# Side-chain choices for a nanobody against an ASCH domain-containing protein

The site on this ASCH domain-containing protein posed a mixed chemical problem. Its helices, strands and loops set aromatic and aliphatic side chains among acidic ones, so a binder had to cover hydrophobic surface while accommodating carboxylates, which are costly to strip of water.

Target sequence: MKNLQLAVKSEYFDAIKSGEKTEEYRLVNDYWWERLVGRDFDRLIITKGYPKRDDESRRIECKYRGYEIKEITHPHFGSEPVEVFSIKVEL

Starting nanobody (VHH): QVQLQESGGGLVQPGGSLRLSCAASGSTPSISANGWYRQAPGKQRELVAAITILGTTFYADSVKGRFTISRDNAKNTVYLQMNSLKPEDTAVYYCTALFRSYWRLYWGQGTQVTVSS

Here is the predicted structure of the unmutated complex.
Amino acid sequence: MKNLQLAVKSEYFDAIKSGEKTEEYRLVNDYWWERLVGRDFDRLIITKGYPKRDDESRRIECKYRGYEIKEITHPHFGSEPVEVFSIKVEL
Amino acid sequence: QVQLQESGGGLVQPGGSLRLSCAASGSTPSISANGWYRQAPGKQRELVAAITILGTTFYADSVKGRFTISRDNAKNTVYLQMNSLKPEDTAVYYCTALFRSYWRLYWGQGTQVTVSS
């Protein structure tokens, strides 16, 4: 069993938990290329920051459904369009 | 079915150049990215270079400044221009494709590159 774990800010965690947010973005760069491309994961684990292992209130687990590569403009990445891995985070 | 066909490998002297090509054929869905990986005897397969359909490129540190990845979208073909070749570049080179609707990586059969005097 292989898990992909992503730490996110509180507001993004809450939005994923509520179903409002269905995608999580990471920049297309060498770091994320090596971690995502050509890798199979069974589960996706989303954490609110970096909680202790026994803090289930800051942890969501769901089936890993992969990603796509797309261009976005998002305040988190500045004002210019950037290319991202859009990881599916639907619970 | 999608087929990836590499060509352009061979024997070359140190300091020389080769251009690898990889054509996709068959019923090809939309491609999100292409890559070149290599595997030398006794070593793990490693990423050499990658390019997304939007043109973002990445290179292994060991090849930066010497290798260039590019795509010809009209021919559905990806290239690896390899300059200033060194004996440590000797490996089987594999092209890969990542499709938009399917996030698993497709692999070619590989082409041998040998850099020797």

All structures and outcomes here came from computation, and none was measured experimentally. Numbering runs sequentially along each chain and follows no antibody scheme. Mutations always refer to the binder, and each step was made on the running best and compared with it.

In the starting model, the binder's Ala33, Leu47, Ala50 and Phe58 surrounded target Trp33, to which its framework Tyr37 hydrogen-bonded. CDR2 reached target Glu71 and Glu83, while CDR3 lay against the target's Tyr67 strand and Val37–Gly38 loop.

## 1. Binder positions 58 and 104

With p.Phe58Ile and p.Arg104Asn, predicted recognition of the target improved. In CDR2, Ile58 kept the phenylalanine's contacts with target Asn29, Asp30 and Trp33 but left Val28. In CDR3, Asn104 gave up a salt bridge to target Asp40 and only grazed that region, while binder Asp61 came near the like-charged target Asp30.

These changes looked unfavorable and did not explain the gain, although a smaller, branched residue may have fitted better beside target Trp33. Both mutations were carried forward.

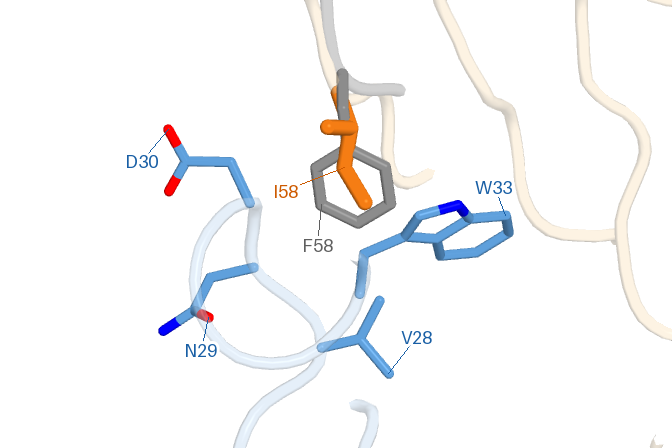
The p.Phe58Ile site with target Val28, Asn29, Asp30 and Trp33; close-ups show old side chains in gray, new ones in orange and target residues in blue. Throughout, dashed lines are the polar contacts of just the one model drawn; the text goes by what most predictions agree on, which may be fewer bonds.

## 2. Binder positions 56 and 58

Together, p.Thr56Glu and p.Ile58Trp rendered the binder far less potent in the prediction. No reliable complex emerged, so the new contacts were unknown. Glu56 replaced a CDR2 hydrogen-bond partner of target Glu83 with a like charge, and Trp58 added considerable bulk where isoleucine had met target Trp33. Either repulsion or crowding could have been responsible, and the pair was dropped.

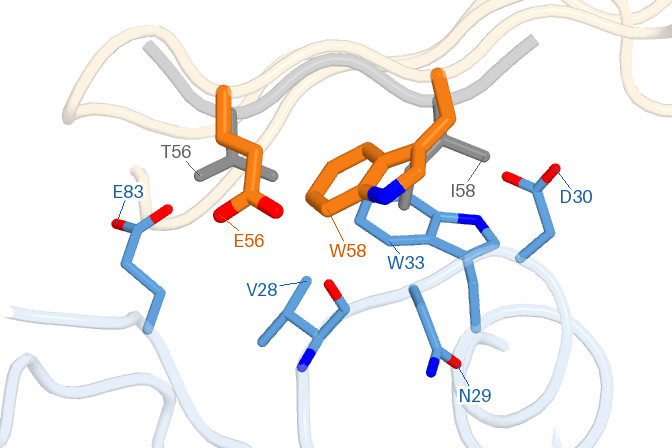
The p.Ile58Trp and p.Thr56Glu sites with target Val28, Asn29, Asp30, Trp33 and Glu83.

## 3. Binder positions 54, 55 and 104

Against the running best, p.Leu54Pro, p.Gly55Glu and p.Asn104Asp lowered predicted affinity. Leu54 in CDR2 had rested on target Glu71 and Glu83, whereas proline reached only Glu83. Glu55, like the glycine, hardly touched that glutamate, and Asp104 merely brushed target Gly38.

Binder Thr52 also lost its packing on target Glu83, although Thr56 gained a backbone hydrogen bond there. Reduced coverage and extra negative charge near an acidic surface plausibly contributed. None of the mutations was kept.

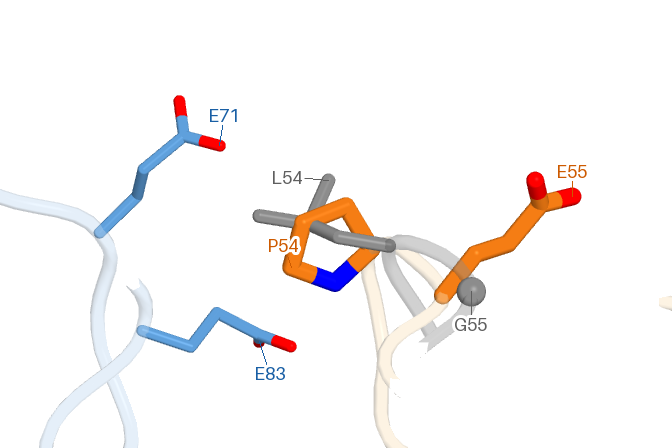
The p.Leu54Pro and p.Gly55Glu sites with target Glu71 and Glu83.

## 4. Binder positions 50, 52 and 103

Under p.Ala50Val, p.Thr52His and p.Trp103Phe, modelled binding was severely impaired, and the variant found no dependable pose. In CDR2, Ala50 had sat against target Trp33 and Thr52 had hydrogen-bonded to target Glu83. In CDR3, Trp103 had covered target Tyr64, Gly66 and Tyr67, with a backbone hydrogen bond to Tyr67.

The larger CDR2 residues may have crowded the interface, while phenylalanine offered less surface than tryptophan. The effects could not be separated, and all were discarded.

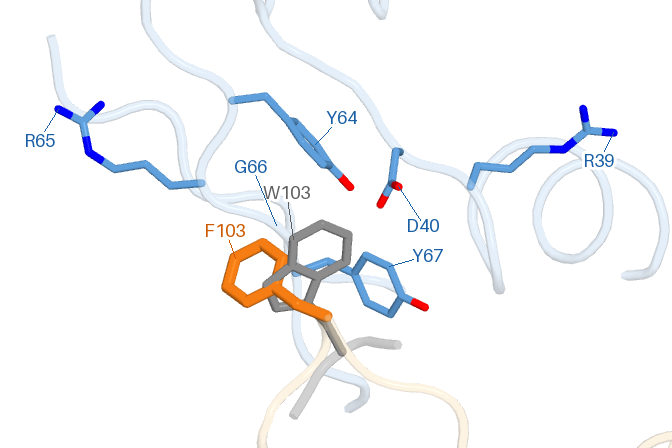
The p.Trp103Phe site, laid onto the earlier design's pose, with target Arg39, Asp40, Tyr64, Arg65, Gly66 and Tyr67.

## 5. Binder positions 58 and 104

The variant carrying p.Ile58Val and p.Asn104Glu did essentially nothing to predicted binding. Valine retained the isoleucine's contacts with target Asn29, Asp30 and Trp33, and Glu104 made no lasting contact. Elsewhere, binder Thr56 reached target Val28 and binder Lys64 formed a salt bridge with target Asp30.

Either branched residue therefore seemed acceptable at 58, though the new contacts could have masked a small cost. The running best stayed in place.

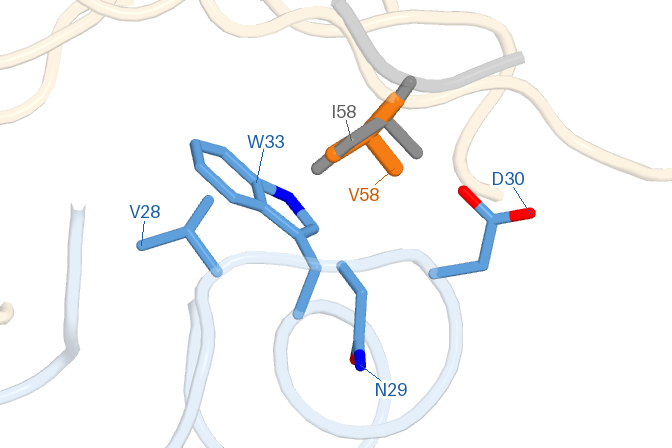
The p.Ile58Val site with target Val28, Asn29, Asp30 and Trp33.

## 6. Binder positions 54, 99 and 102

The next mutant combined p.Leu54Arg, p.Phe99Leu and p.Tyr102Arg; its computed binding was enhanced. Arg54 preserved the leucine's packing on target Glu71 and Glu83 and added a salt bridge to Glu83. Arginine suits such a patch because its aliphatic stem can pack while its charged tip pairs with a carboxylate.

CDR3 positions 99 and 102 had no persistent target contact before or after. Arg54 was thus the likeliest contributor, though effects on loop shape or overall charge remained possible. All three mutations entered the running best.

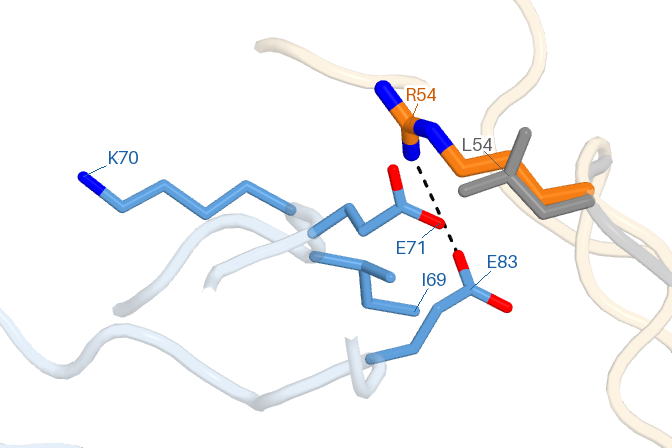
The p.Leu54Arg site with target Ile69, Lys70, Glu71 and Glu83.

## 7. Binder positions 52 and 98

With p.Thr52Arg and p.Leu98Phe, predicted recognition deteriorated sharply, and no trustworthy binding mode was obtained. Thr52 had packed against target Ile69 and Glu83 and hydrogen-bonded to the latter, while Leu98 in CDR3 had lain on target Tyr67 and Ile69. Both replacements were larger, which suggested that a complementary charge could not make up for a poor fit. Neither was retained.

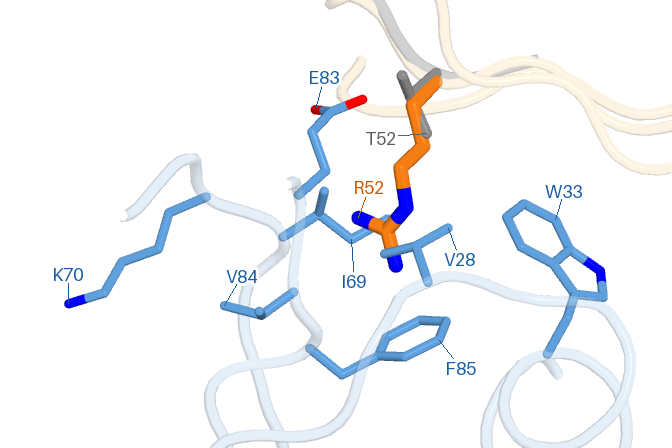
The p.Thr52Arg site, laid onto the earlier design's pose, with target Val28, Trp33, Ile69, Lys70, Glu83, Val84 and Phe85.

## 8. Binder positions 98 and 105

The CDR3 mutations p.Leu98Met and p.Leu105Ile left the binder less potent in the model. Methionine kept target Tyr67 and Ile69 and additionally reached Val37, while isoleucine, like leucine, touched target Val37 and Gly38.

The local contacts did not account for the decline. However, binder Arg54 lost its salt bridge to target Glu83, hinting that these conservative changes had shifted the wider interface. Both leucines stayed.

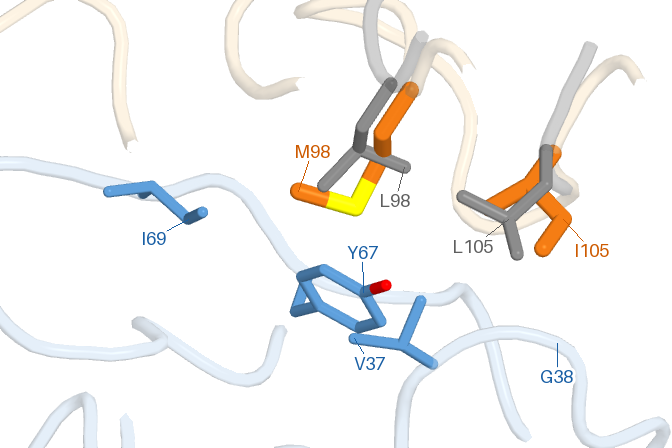
The p.Leu98Met and p.Leu105Ile sites with target Val37, Gly38, Tyr67 and Ile69.

## 9. Binder positions 54, 58 and 105

Relative to the running best, p.Arg54His, p.Ile58Pro and p.Leu105Ile reduced expected affinity. His54 exchanged the salt bridge to target Glu83 for a hydrogen bond and no longer reached Glu71. Pro58 kept the isoleucine's partners, but Ile105 left target Gly38 and only skimmed Val37.

New contacts, including a backbone hydrogen bond from binder Leu47 to target Glu34, apparently failed to offset the losses in CDR2 and CDR3. The set was dropped.

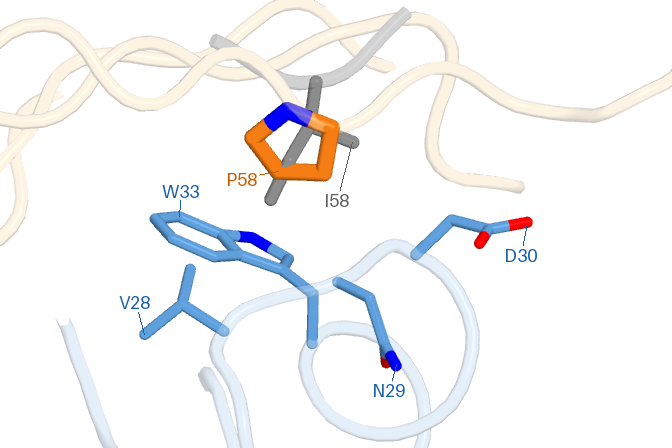
The p.Ile58Pro site with target Val28, Asn29, Asp30 and Trp33.

## 10. Binder positions 52 and 54

Under p.Thr52Leu and p.Arg54Asn, predicted binding was greatly weakened. Leu52 traded target Ile69 for Val28 and Trp33, and still touched Glu83 but could not hydrogen-bond to it. Asn54 offered that glutamate a neutral hydrogen bond in place of the salt bridge and lost target Glu71.

Binder Thr56 also lost its hydrogen bond to target Glu83. The carboxylate was probably left covered but short of polar partners. Neither mutation was kept.

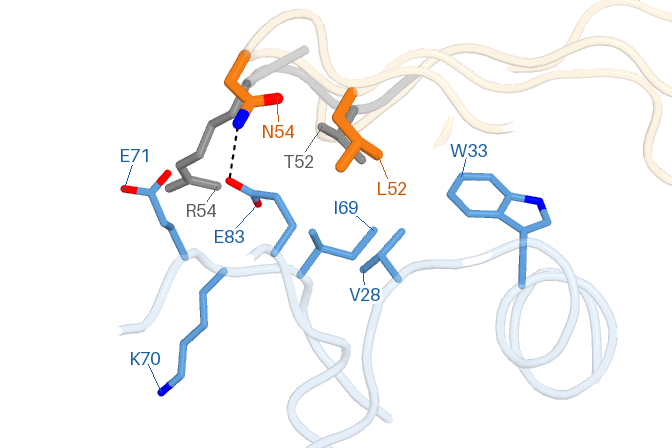
The p.Thr52Leu and p.Arg54Asn sites with target Val28, Trp33, Ile69, Lys70, Glu71 and Glu83.

## 11. Binder positions 55 and 56

The p.Gly55Ala and p.Thr56Pro variant reduced computed binding substantially. Ala55 stayed as marginal to target Glu83 as glycine had been, while Pro56 packed there without the threonine's hydrogen bond. Binder Arg54 moved its salt bridge to target Glu71, forming a backbone hydrogen bond to Glu83, and binder Leu47 lost contact with target Glu34.

Proline has neither a hydroxyl nor a backbone NH, and both mutations restricted backbone freedom, so the CDR2 turn may have been distorted. The pair was rejected.

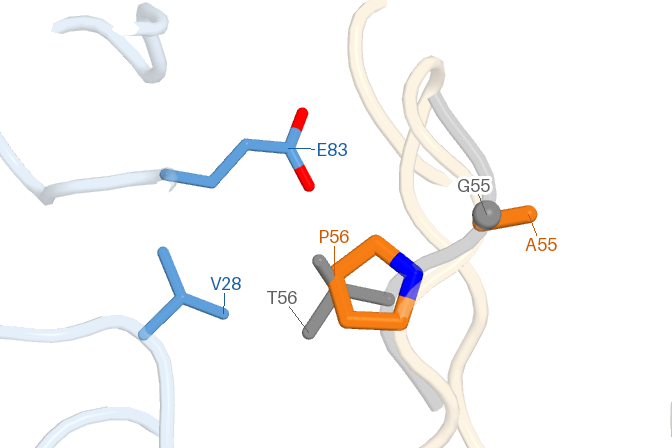
The p.Thr56Pro and p.Gly55Ala sites with target Val28 and Glu83.

## 12. Binder positions 54 and 105

Another mutant paired p.Arg54Asn with p.Leu105Ser; its predicted binding was greatly diminished. Asn54 again hydrogen-bonded to target Glu83 but lacked the salt bridge and the reach to Glu71. Small, polar Ser105 lost the leucine's hold on target Val37 and Gly38. Losing charge pairing and hydrophobic cover together probably explained the size of the fall, and the running best was unchanged.

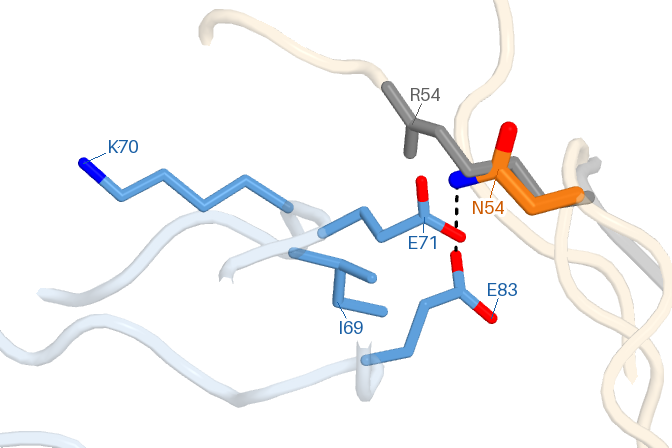
The p.Arg54Asn site with target Ile69, Lys70, Glu71 and Glu83.

## 13. Binder positions 54 and 56

With p.Arg54Gln and p.Thr56Ile, modelled recognition declined. Both new residues simply packed on target Glu83, so the arginine's salt bridge and the threonine's hydrogen bond were gone, along with the contact to target Glu71. Isoleucine shares threonine's branching but lacks its hydroxyl, which suggested that shape alone did not satisfy this glutamate. Neither mutation went forward.

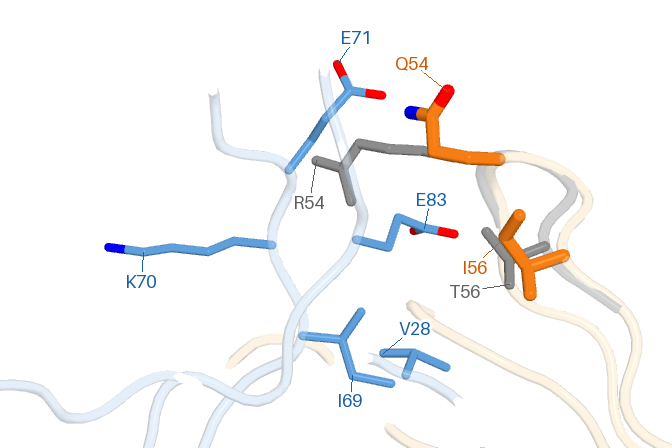
The p.Arg54Gln and p.Thr56Ile sites with target Val28, Ile69, Lys70, Glu71 and Glu83.

## 14. Binder positions 32, 33 and 54

Combining p.Ser32Met, p.Ala33Ile and p.Arg54Trp made the binder much less potent by prediction, with no credible pose to inspect. In CDR1, Ser32 had grazed target Ile69 and Ala33 had packed on target Trp33. Enlarging them may have obstructed the approach, while tryptophan at 54 removed the charge that had paired with target Glu83. The variant was set aside.

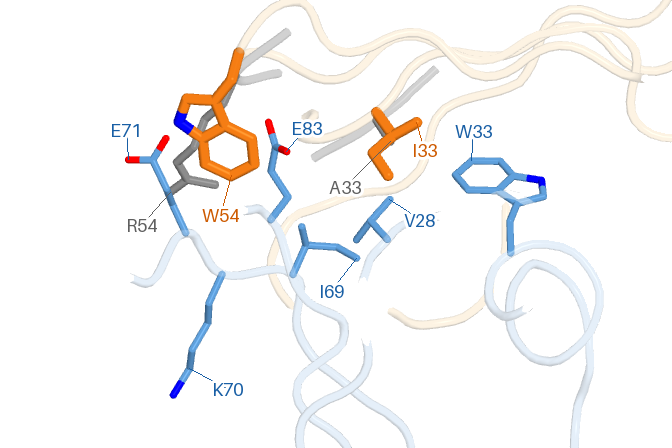
The p.Arg54Trp and p.Ala33Ile sites with target Val28, Trp33, Ile69, Lys70, Glu71 and Glu83.

## 15. Binder positions 54 and 58

From the baseline of the running best, p.Arg54Leu and p.Ile58Phe lowered predicted affinity steeply. Both restored starting residues. Leu54 packed on target Glu71 and Glu83 without a salt bridge, and Phe58 regained target Val28 alongside Asn29, Asp30 and Trp33.

The result supported the inference that these positions had contributed to the gains in steps 1 and 6, though it did not apportion the credit. Arg54 and Ile58 stayed.

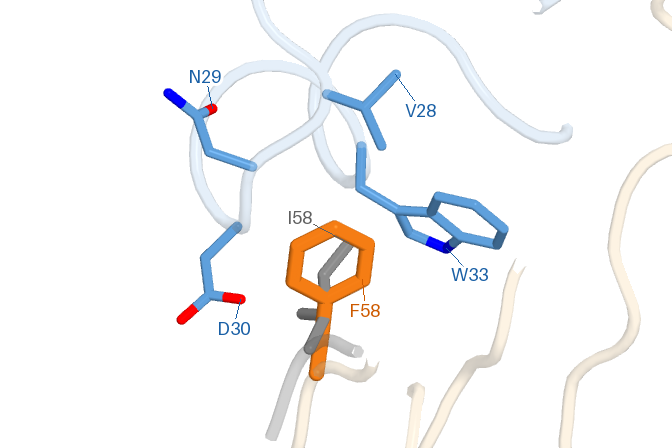
The p.Ile58Phe site with target Val28, Asn29, Asp30 and Trp33.

## 16. Binder positions 29 and 32

Under p.Pro29Ser and p.Ser32Ala, predicted binding improved. Neither new CDR1 residue touched the target consistently; the proline had not either, and the serine had only brushed target Ile69.

The new contacts arose in CDR3, where Leu98 reached target Val37 and Trp103 reached target Glu68 and Ile69. The altered CDR1 may have let its neighboring loop settle differently. Both mutations were kept.

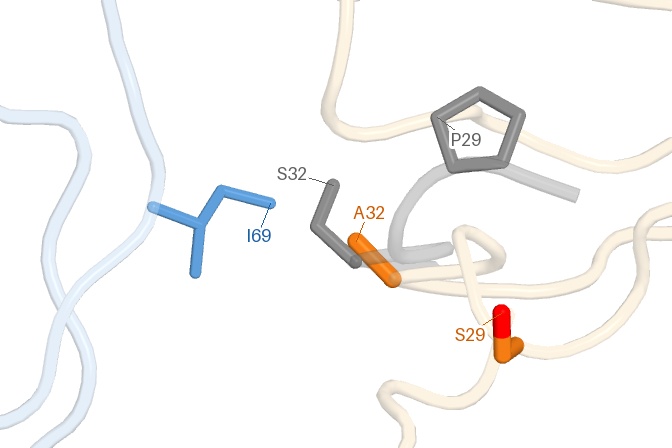
The p.Ser32Ala and p.Pro29Ser sites with target Ile69.

## The resulting design and what the target favored

The best design overall came from step 16 and carried p.Pro29Ser, p.Ser32Ala, p.Leu54Arg, p.Phe58Ile, p.Phe99Leu, p.Tyr102Arg and p.Arg104Asn. It had a confidently modelled interface and was predicted to bind far better than the start.

Final nanobody: QVQLQESGGGLVQPGGSLRLSCAASGSTSSIAANGWYRQAPGKQRELVAAITIRGTTIYADSVKGRFTISRDNAKNTVYLQMNSLKPEDTAVYYCTALLRSRWNLYWGQGTQVTVSS

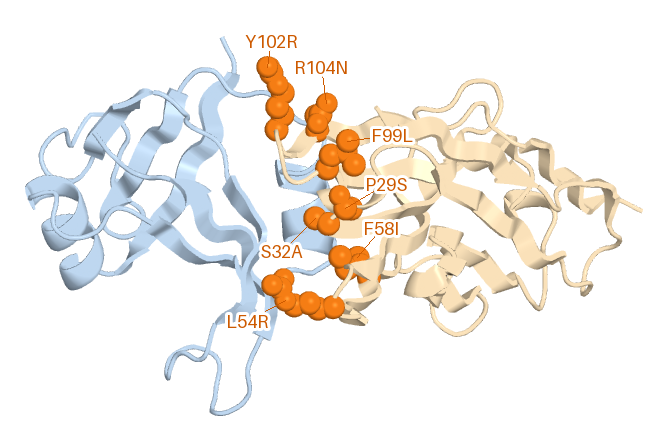
The whole final complex, with the target in pale blue, the binder in pale orange and side chains that differ from the start as orange spheres.

Because mutations always came in groups, each positional preference remained an inference. At target Glu83, the predictions favored a long, positive side chain at binder position 54, flanked by the small hydrogen-bonding Thr52 and Thr56, with Gly55 left in the turn. Around target Trp33, they favored small Ala33 and Ala50 and a branched aliphatic residue at 58, either isoleucine or valine. The binder's framework Tyr37 and Leu47 also held this tryptophan but were never varied.

In CDR3, the predictions favored keeping Trp103 along target Tyr67–Ile69, and Leu98 and Leu105 at the target's Val37 loop. The starting salt bridge from position 104 appeared dispensable.

The models disfavored variants that enlarged binder positions 33, 50 or 52, put an aromatic ring at 58, added acidic residues near target Glu83, or shortened Leu105. Above all, they favored keeping that glutamate's charged and hydrogen-bonding partners over replacing them with packing alone.